# A nanobody on the loops of an Actinomycetes short-chain dehydrogenase/reductase

The binder covers a surface made mostly of loops, where arginines stand among prolines, small hydrophobic patches and exposed backbone. The target is a short-chain dehydrogenase/reductase (SDR) from Actinomycetes, possibly one domain of it, and the binder is a 117-residue nanobody.

Target sequence: MLFSPRPSLSWIKPVLDTEASDLADALALNVIAAAAAVRAVLPEMRRHRRGSLLFTTGGAAVEPHRDRAASAIAYAAESAYVRMLHDALADQGVHAAQVTVVGPLGPGARHEPDAVAQQLWRLHTERDQSLVVLR

Starting nanobody: QVQLVESGGGLVQSGDSLRLSCTASGRIIDTSDLGWYRQAPGKRRELVADIDIAGETAYADSVKGRFTISRDNTKDTVYLQMNSLKPEDTAVYYCNAFVDDSNDHYWGKGTQVTVSS

A model of the two together, with the target as the first chain:
Amino acid sequence: MLFSPRPSLSWIKPVLDTEASDLADALALNVIAAAAAVRAVLPEMRRHRRGSLLFTTGGAAVEPHRDRAASAIAYAAESAYVRMLHDALADQGVHAAQVTVVGPLGPGARHEPDAVAQQLWRLHTERDQSLVVLR
Amino acid sequence: QVQLVESGGGLVQSGDSLRLSCTASGRIIDTSDLGWYRQAPGKRRELVADIDIAGETAYADSVKGRFTISRDNTKDTVYLQMNSLKPEDTAVYYCNAFVDDSNDHYWGKGTQVTVSS
């Protein structure tokens, strides 16, 4: 499973202007939807003792910005959830891991899409890390 | 509506310096990864420099030590200081903002830099 949702631009505003509804929407996108997806796929993976749960997070997960509070809070919560999944599933043959991308992503940018895809594939195949931060 | 406006381009001689500026509407400059790209005639657009939201920078090998990217969030401006200019630096220079929340790139219209020998 690969989980990489797209946040809203409406969440780019100061933390002091961030409303409870912004936080609820961001958490629904990044945490609640992630948990629902995991709940849907995990029983079969545990039964076979085989699977990968792969997640992407933006740079705000590791370097929060005060004018991106909703996504930064949601990414931090998502990252904590993935770490707990990693630890809980380690002896059950299921690998939970995340790639955090810091900096521009796209063709010709600092982070090429193919390079990010290679990191996700390596996590799936080698199963040796729970977190990779691309800077 | 996100609008990026470059300025500071022009015709200079080899060895000269120029400073490019890019201004943006809204809070894009202080909430985004920012960069400068360039496109010479008959070439693909290439990354020149970027500065991410953490302040970490990256540069193309061809400009390291000569160019410096910086941002001034109080002026909603990103700069490219270009020193020791060479004829091969001749290109249209584009300002870019990357919003990782939406994975969107926003582009300016570009400013021409021409370096004569």

Numbering is sequential along each chain and follows no antibody scheme. All structures and binding changes here are computed, not measured.

At the start, the binder's CDR1 loop lies against target I12, P14, D67 and R68. CDR2 gathers acidic side chains around target R110, while CDR3 reaches target R6, R68 and G103–L105. Each step makes substitutions in the running best binder, and only improvements are carried forward.

## The CDR1 edge and the R110 site

Step 1 makes R27P/T31I/D52N/Y106Q. On the target, R27 touches P14 and pairs with D67; T31 rests on I12, D67 and R68; D52 pairs with R110 near E63; and Y106 grazes L9. Set against the running best, the variant is a weaker predicted binder. It has no reliable placement, so the removal of salt bridges is only a possible cause.

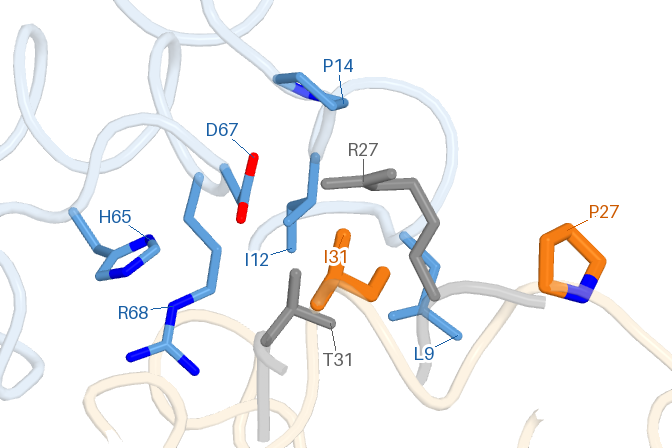
T31I and R27P near target I12, P14, D67 and R68, with old side chains gray, new ones orange and target residues blue. Here and below, any dashes link polar atoms that lie close in one sampled model; the text follows the consensus of the predictions, so the two can differ.

Step 2 makes D30R/F98H. D30 has a backbone hydrogen bond to target H65 and sits near the like-charged D67, while F98 covers target G103–L105. Predicted affinity stays about level with the running best. R30 pairs with target D67, and H98 touches target P104 and bonds to the L105 backbone. Binder R27 loses its own bridge to D67, so one pairing may simply replace another.

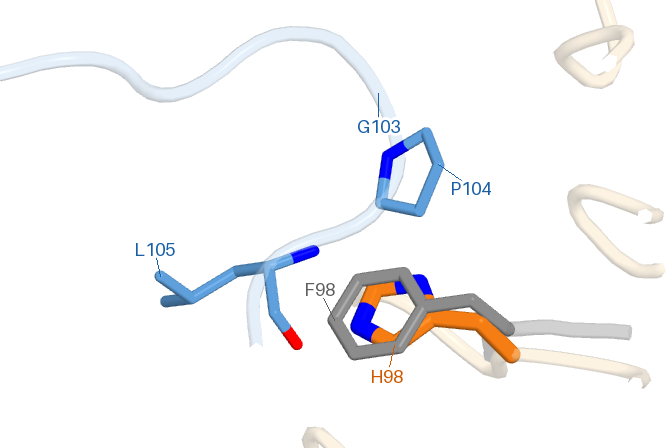
F98H beside target G103, P104 and L105.

Step 3 makes E56R, where the glutamate has a backbone hydrogen bond to target R110. Computed affinity falls sharply, and no dependable pose emerges. A positive charge here plausibly repels that arginine.

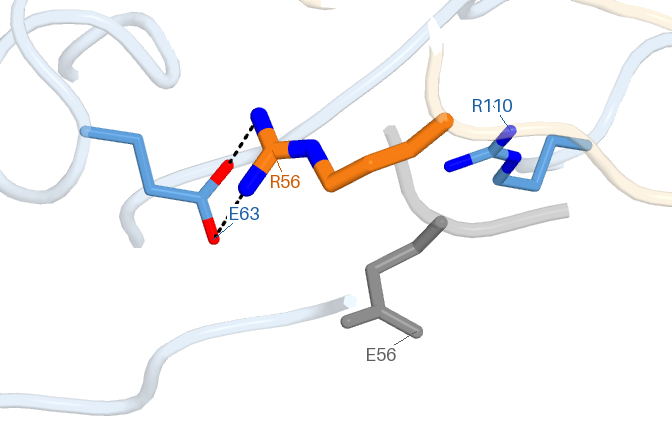
E56R with target E63 and R110.

Step 4 makes D30A/E56D/F98L/S102G. D30, E56 and S102 have backbone hydrogen bonds to target H65, R110 and R6 respectively, and F98 lies on target G103–L105. The set is predicted to impair binding. The complex is too uncertain to interpret, and no substitution can be singled out.

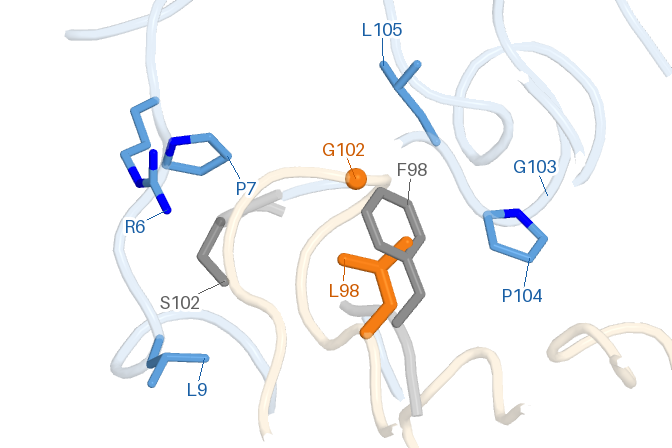
F98L and S102G near target R6, L9 and G103–L105.

## Around target G59, R68 and P104

Step 5 makes I53L/D100E. I53 brushes target A60, E63 and R68, while D100 bonds to the target G59 backbone and pairs with R68. The variant is a stronger predicted binder and becomes the running best. L53 settles against target H65 and R68. E100 keeps the aspartate's interactions, lies against target G58 and R68, and adds a bond to the A60 backbone. Its extra methylene may supply useful reach, although the leucine could also account for the gain.

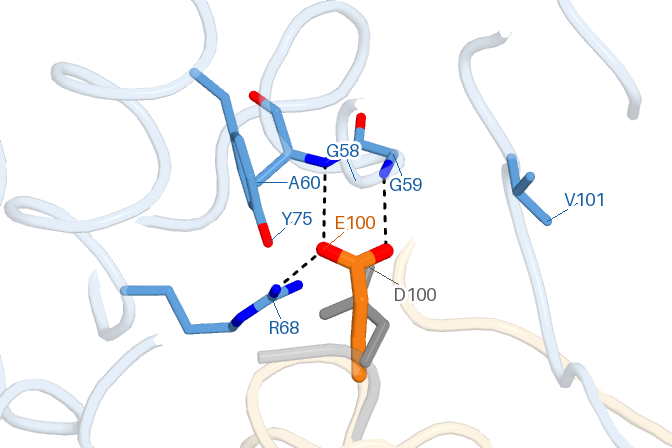
D100E among target G58, G59, A60 and R68.

Step 6 makes S32N/D33N/A58V/F98W. S32 has no stable contact, A58 touches target R110, and D33 and F98 share target G103 and P104. Modelled affinity improves, and all four substitutions are carried forward. N32 hydrogen-bonds to target R68, and binder I29 and D30 gain backbone bonds to it. N33 stays on target P104, V58 on R110, and W98 on G103 and P104. Fuller engagement of R68 and a broader ring may both help.

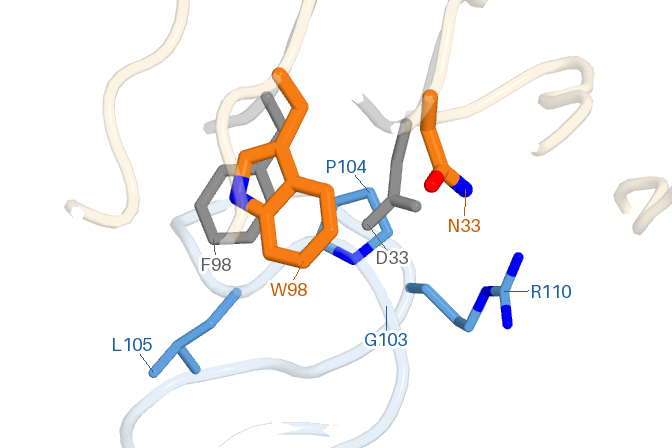
F98W and D33N beside target G103, P104, L105 and R110.

## Target R110 and the N-terminal loop

Step 7 makes D50E/D101N/S102K/D104N. The three aspartates pair with target R110, R68 and R6 respectively, and S102 contacts target R6 and L9. Computed affinity roughly matches the running best. E50 preserves the bridge to target R110. The asparagines give up their bridges, but N101 spreads over target P7–L9 and I12, and K102 bonds to the R6 backbone. New contacts may offset the lost charge pairs.

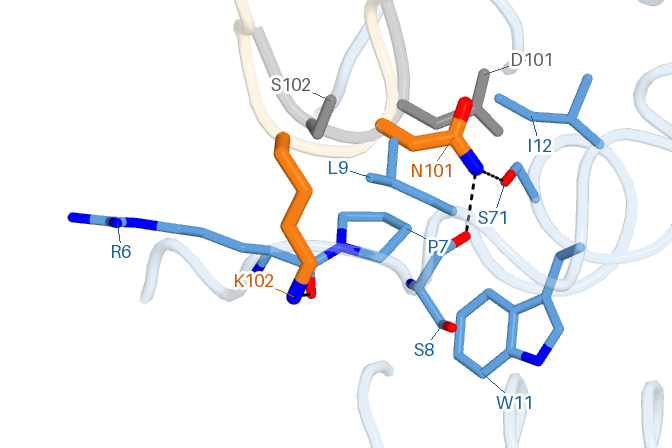
D101N and S102K along target R6–L9, I12 and S71.

Step 8 makes D50N/V58A. D50 forms a salt bridge with target R110, and V58 leans on the same residue. The pair is predicted to impair binding severely, leaving no trustworthy pose. Since earlier designs dock with A58, the lost charge is the likelier cause.

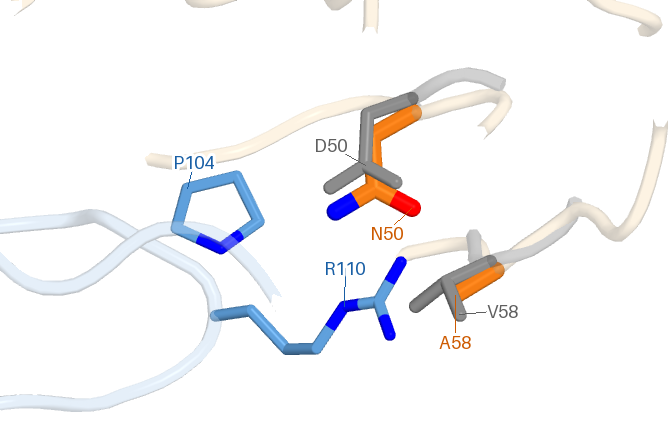
D50N/V58A laid onto the earlier design's pose, with target P104 and R110.

Step 9 makes I29F/D104E. I29 has a backbone bond to target R68, and D104 pairs with target R6. The variant is a weaker binder in the model. F29 finds no lasting partner, and E104 only skims target L9. Either lost interaction could explain the decline, and keeping the charge does not guarantee keeping the bridge.

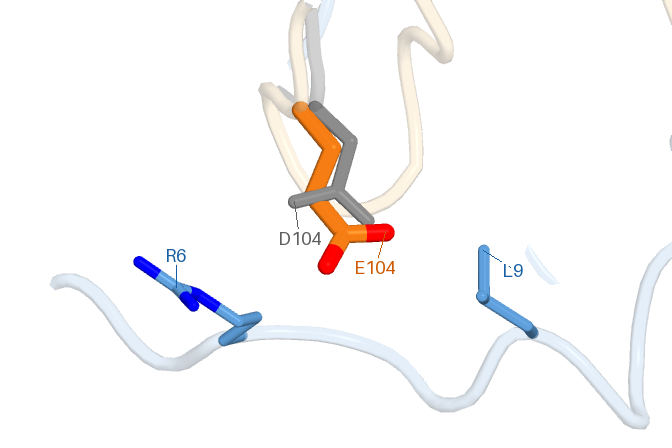
D104E with target R6 and L9.

## The middle of CDR3

Step 10 makes S102T, where the serine has a backbone bond to target R6 and touches L9. Predicted affinity is essentially retained, so serine stays. T102 keeps the contact with target L9 but not the bond to R6, and binder E100 loses its bond to target G59. Neither bond appears decisive alone.

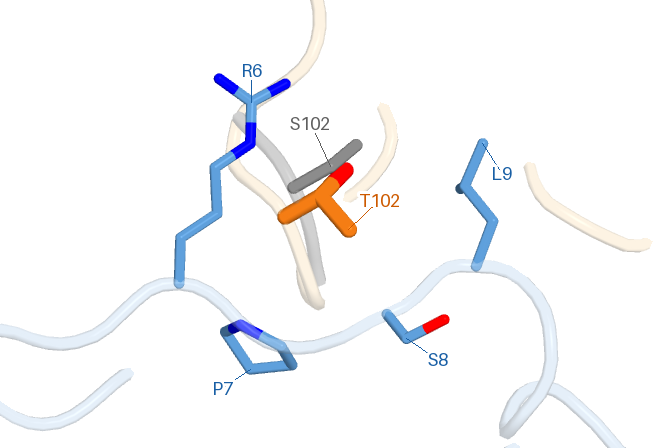
S102T beside target R6, P7, S8 and L9.

Step 11 makes E100P, where the glutamate bonds to the backbone of target G59 and A60. Computed affinity drops far below the running best, with no convincing placement. Proline removes the carboxylate and restricts the backbone, so it probably costs both the bonds and the loop's shape.

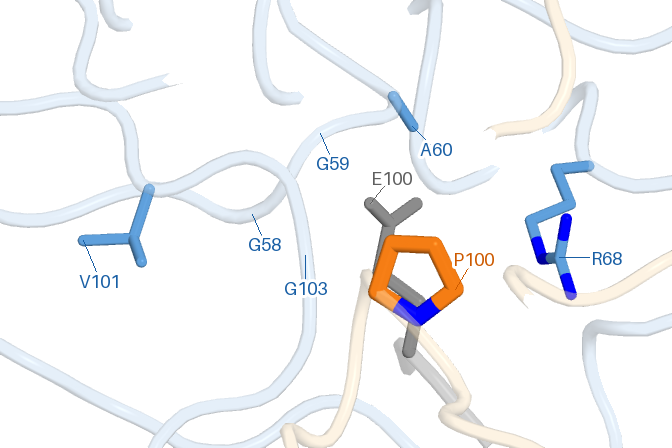
E100P near target G58, G59, A60 and R68.

Step 12 makes D101E. The aspartate touches target I12, pairs with R68 and hydrogen-bonds to S71. The substitution is predicted to improve binding and is kept. E101 preserves those interactions and adds packing against target P7 and S71, while binder L53 regains contact with R68. With charge unchanged, the longer side chain likely fills the site better.

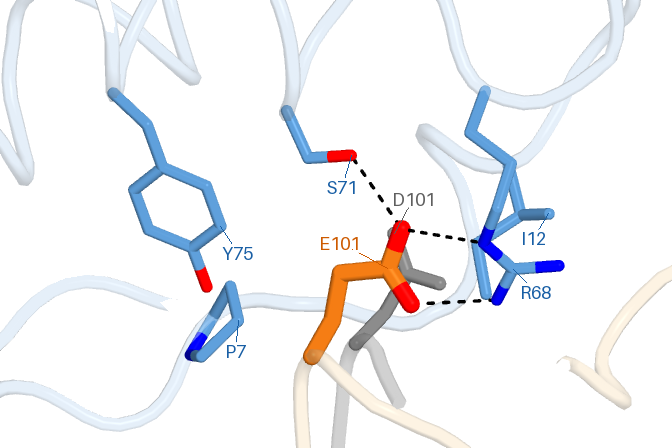
D101E among target P7, I12, R68 and S71.

## CDR1 and its neighbors

Step 13 makes I29F/T31I, at residues that both have backbone bonds to target R68. The variant is a stronger predicted binder and becomes the running best. F29 lies across target I12, K13, P14 and D67, while I31 hardly meets R68. Burial of the ring is a plausible reason, but it depends on context: F29 finds no such seat in step 9, and T31I belongs to the weaker set in step 1. Neither substitution earns the credit alone.

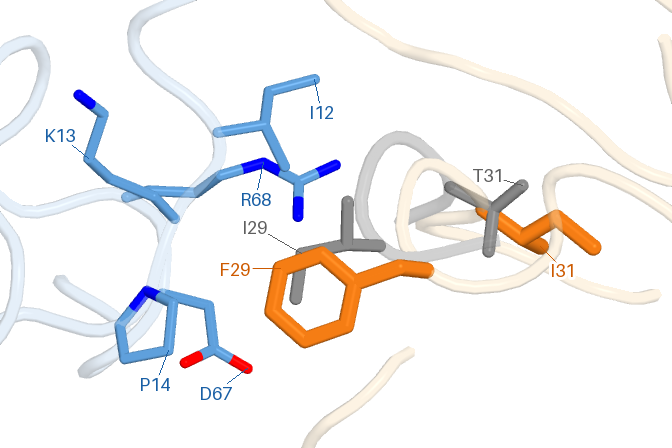
I29F/T31I with target I12, K13, P14, D67 and R68.

Step 14 makes N33Y, where the asparagine rests on target P104. Modelled affinity is diminished. Y33 touches target G103 as well as P104, but binder D50 loses P104, and framework L47 loses its backbone bond to target G108 and its contact with A109. The bulky ring seems to displace its neighbors.

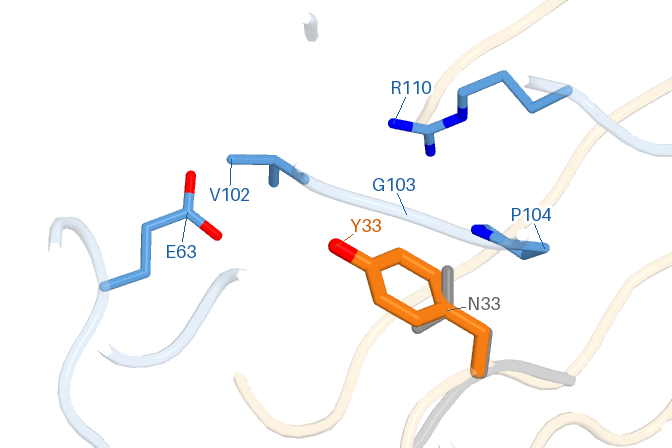
N33Y near target G103, P104 and R110.

Step 15 makes D30Y/W98I. D30 touches target I12 and has a backbone bond to R68, while W98 covers target G103 and P104. Computed affinity decreases steeply. No reliable structure is available to separate the loss of a ring at 98 from added bulk at 30.

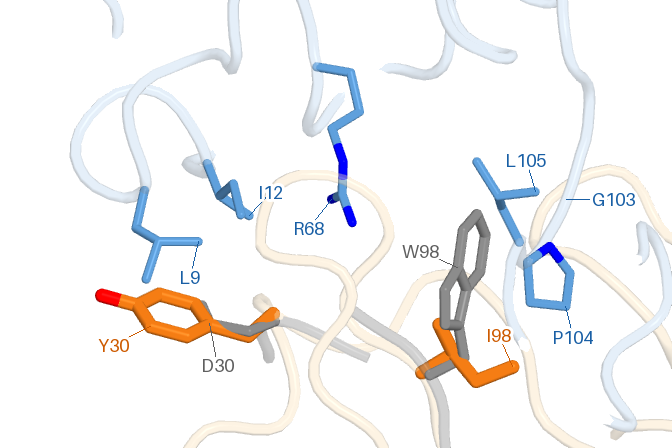
D30Y/W98I with target I12, R68, G103 and P104.

Step 16 makes N32D/D52T. N32 now only grazes target R68, and D52 sits near the like-charged target E63. The pair is predicted to impair binding greatly. D32 gains a salt bridge to target R68, and T52 makes no stable contact. However, binder F29 slips off target K13, P14 and D67, and binder D30 approaches the negative D67. These shifts may outweigh the new bridge.

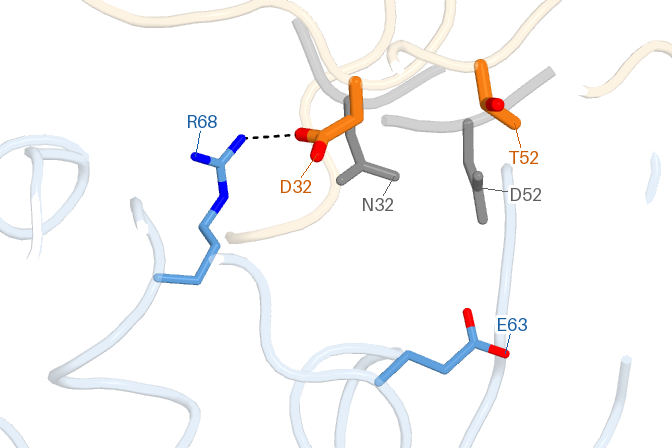
N32D/D52T beside target E63 and R68.

## The target loop from G103 to R110

Step 17 makes D50S, where the aspartate touches target P104 and pairs with R110. The variant is a much weaker predicted binder. S50 scarcely reaches target R110, and binder L47 and V58 lose hold of it too. Together with steps 7 and 8, this suggests that a carboxylate here positions the arginine for the surrounding packing.

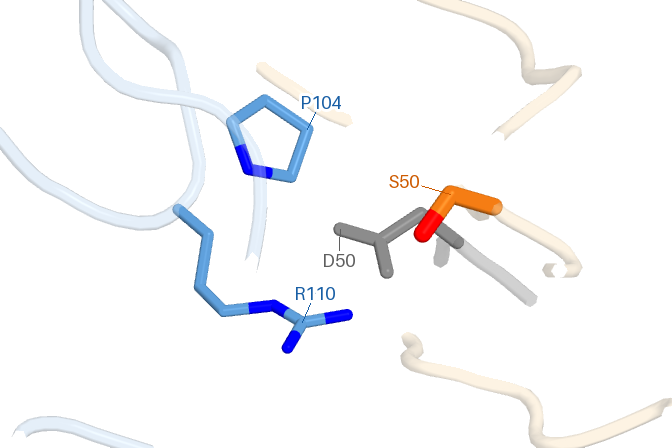
D50S with target P104 and R110.

Step 18 makes V58T/W98F. V58 leans on target R110, and W98 on target G103 and P104. Predicted affinity is diminished. Both replacements keep those partners, and T58 adds a hydrogen bond to R110. Yet binder L47, D50 and N103 lose contacts with target A109, P104 and L105 respectively. A smaller ring or a more polar residue at 58 may loosen the fit along this loop.

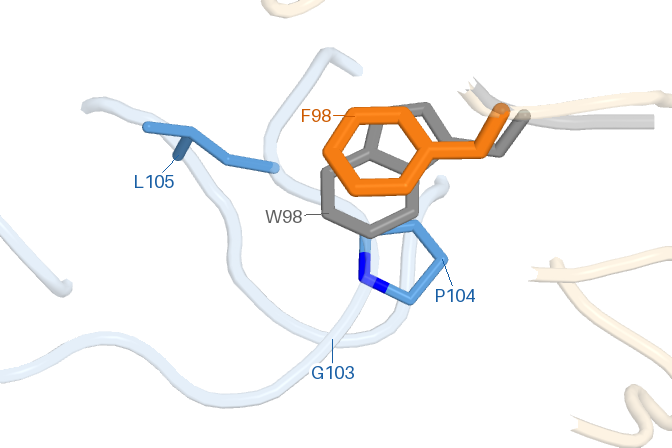
W98F beside target G103, P104 and L105.

## The whole interface

The overall best is the design from step 13, carrying I29F/T31I/S32N/D33N/I53L/A58V/F98W/D100E/D101E. It is predicted to bind far better than the start, and its interface is modelled with confidence.

Final nanobody: QVQLVESGGGLVQSGDSLRLSCTASGRIFDINNLGWYRQAPGKRRELVADIDLAGETVYADSVKGRFTISRDNTKDTVYLQMNSLKPEDTAVYYCNAWVEESNDHYWGKGTQVTVSS

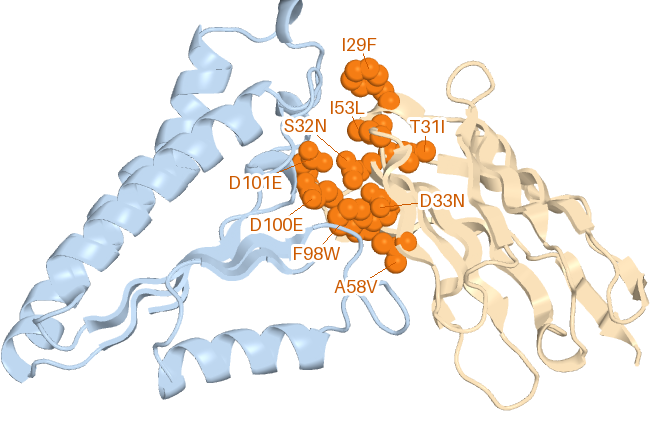
The final complex, with the target pale blue, the binder pale orange and side chains that differ from the start as orange spheres.

The predictions favor acidic side chains at three binder positions: a carboxylate at 50 for target R110, glutamate at 100 for the backbone around target G59, and glutamate at 101 for target R68, P7 and I12. Single substitutions support each position.

Around these, the predictions favor nonpolar packing, though the evidence comes from combined substitutions. Binder F29 covers target I12–P14, W98 covers G103 and P104, L53 meets H65, and V58 joins the unchanged L47 against R110. Binder position 102 tolerates some change.

They disfavor a neutral residue at binder position 50, arginine at 56, proline at 100 and a bulky ring at 33. They also argue against accepting a new salt bridge or hydrogen bond when the packing around it is lost.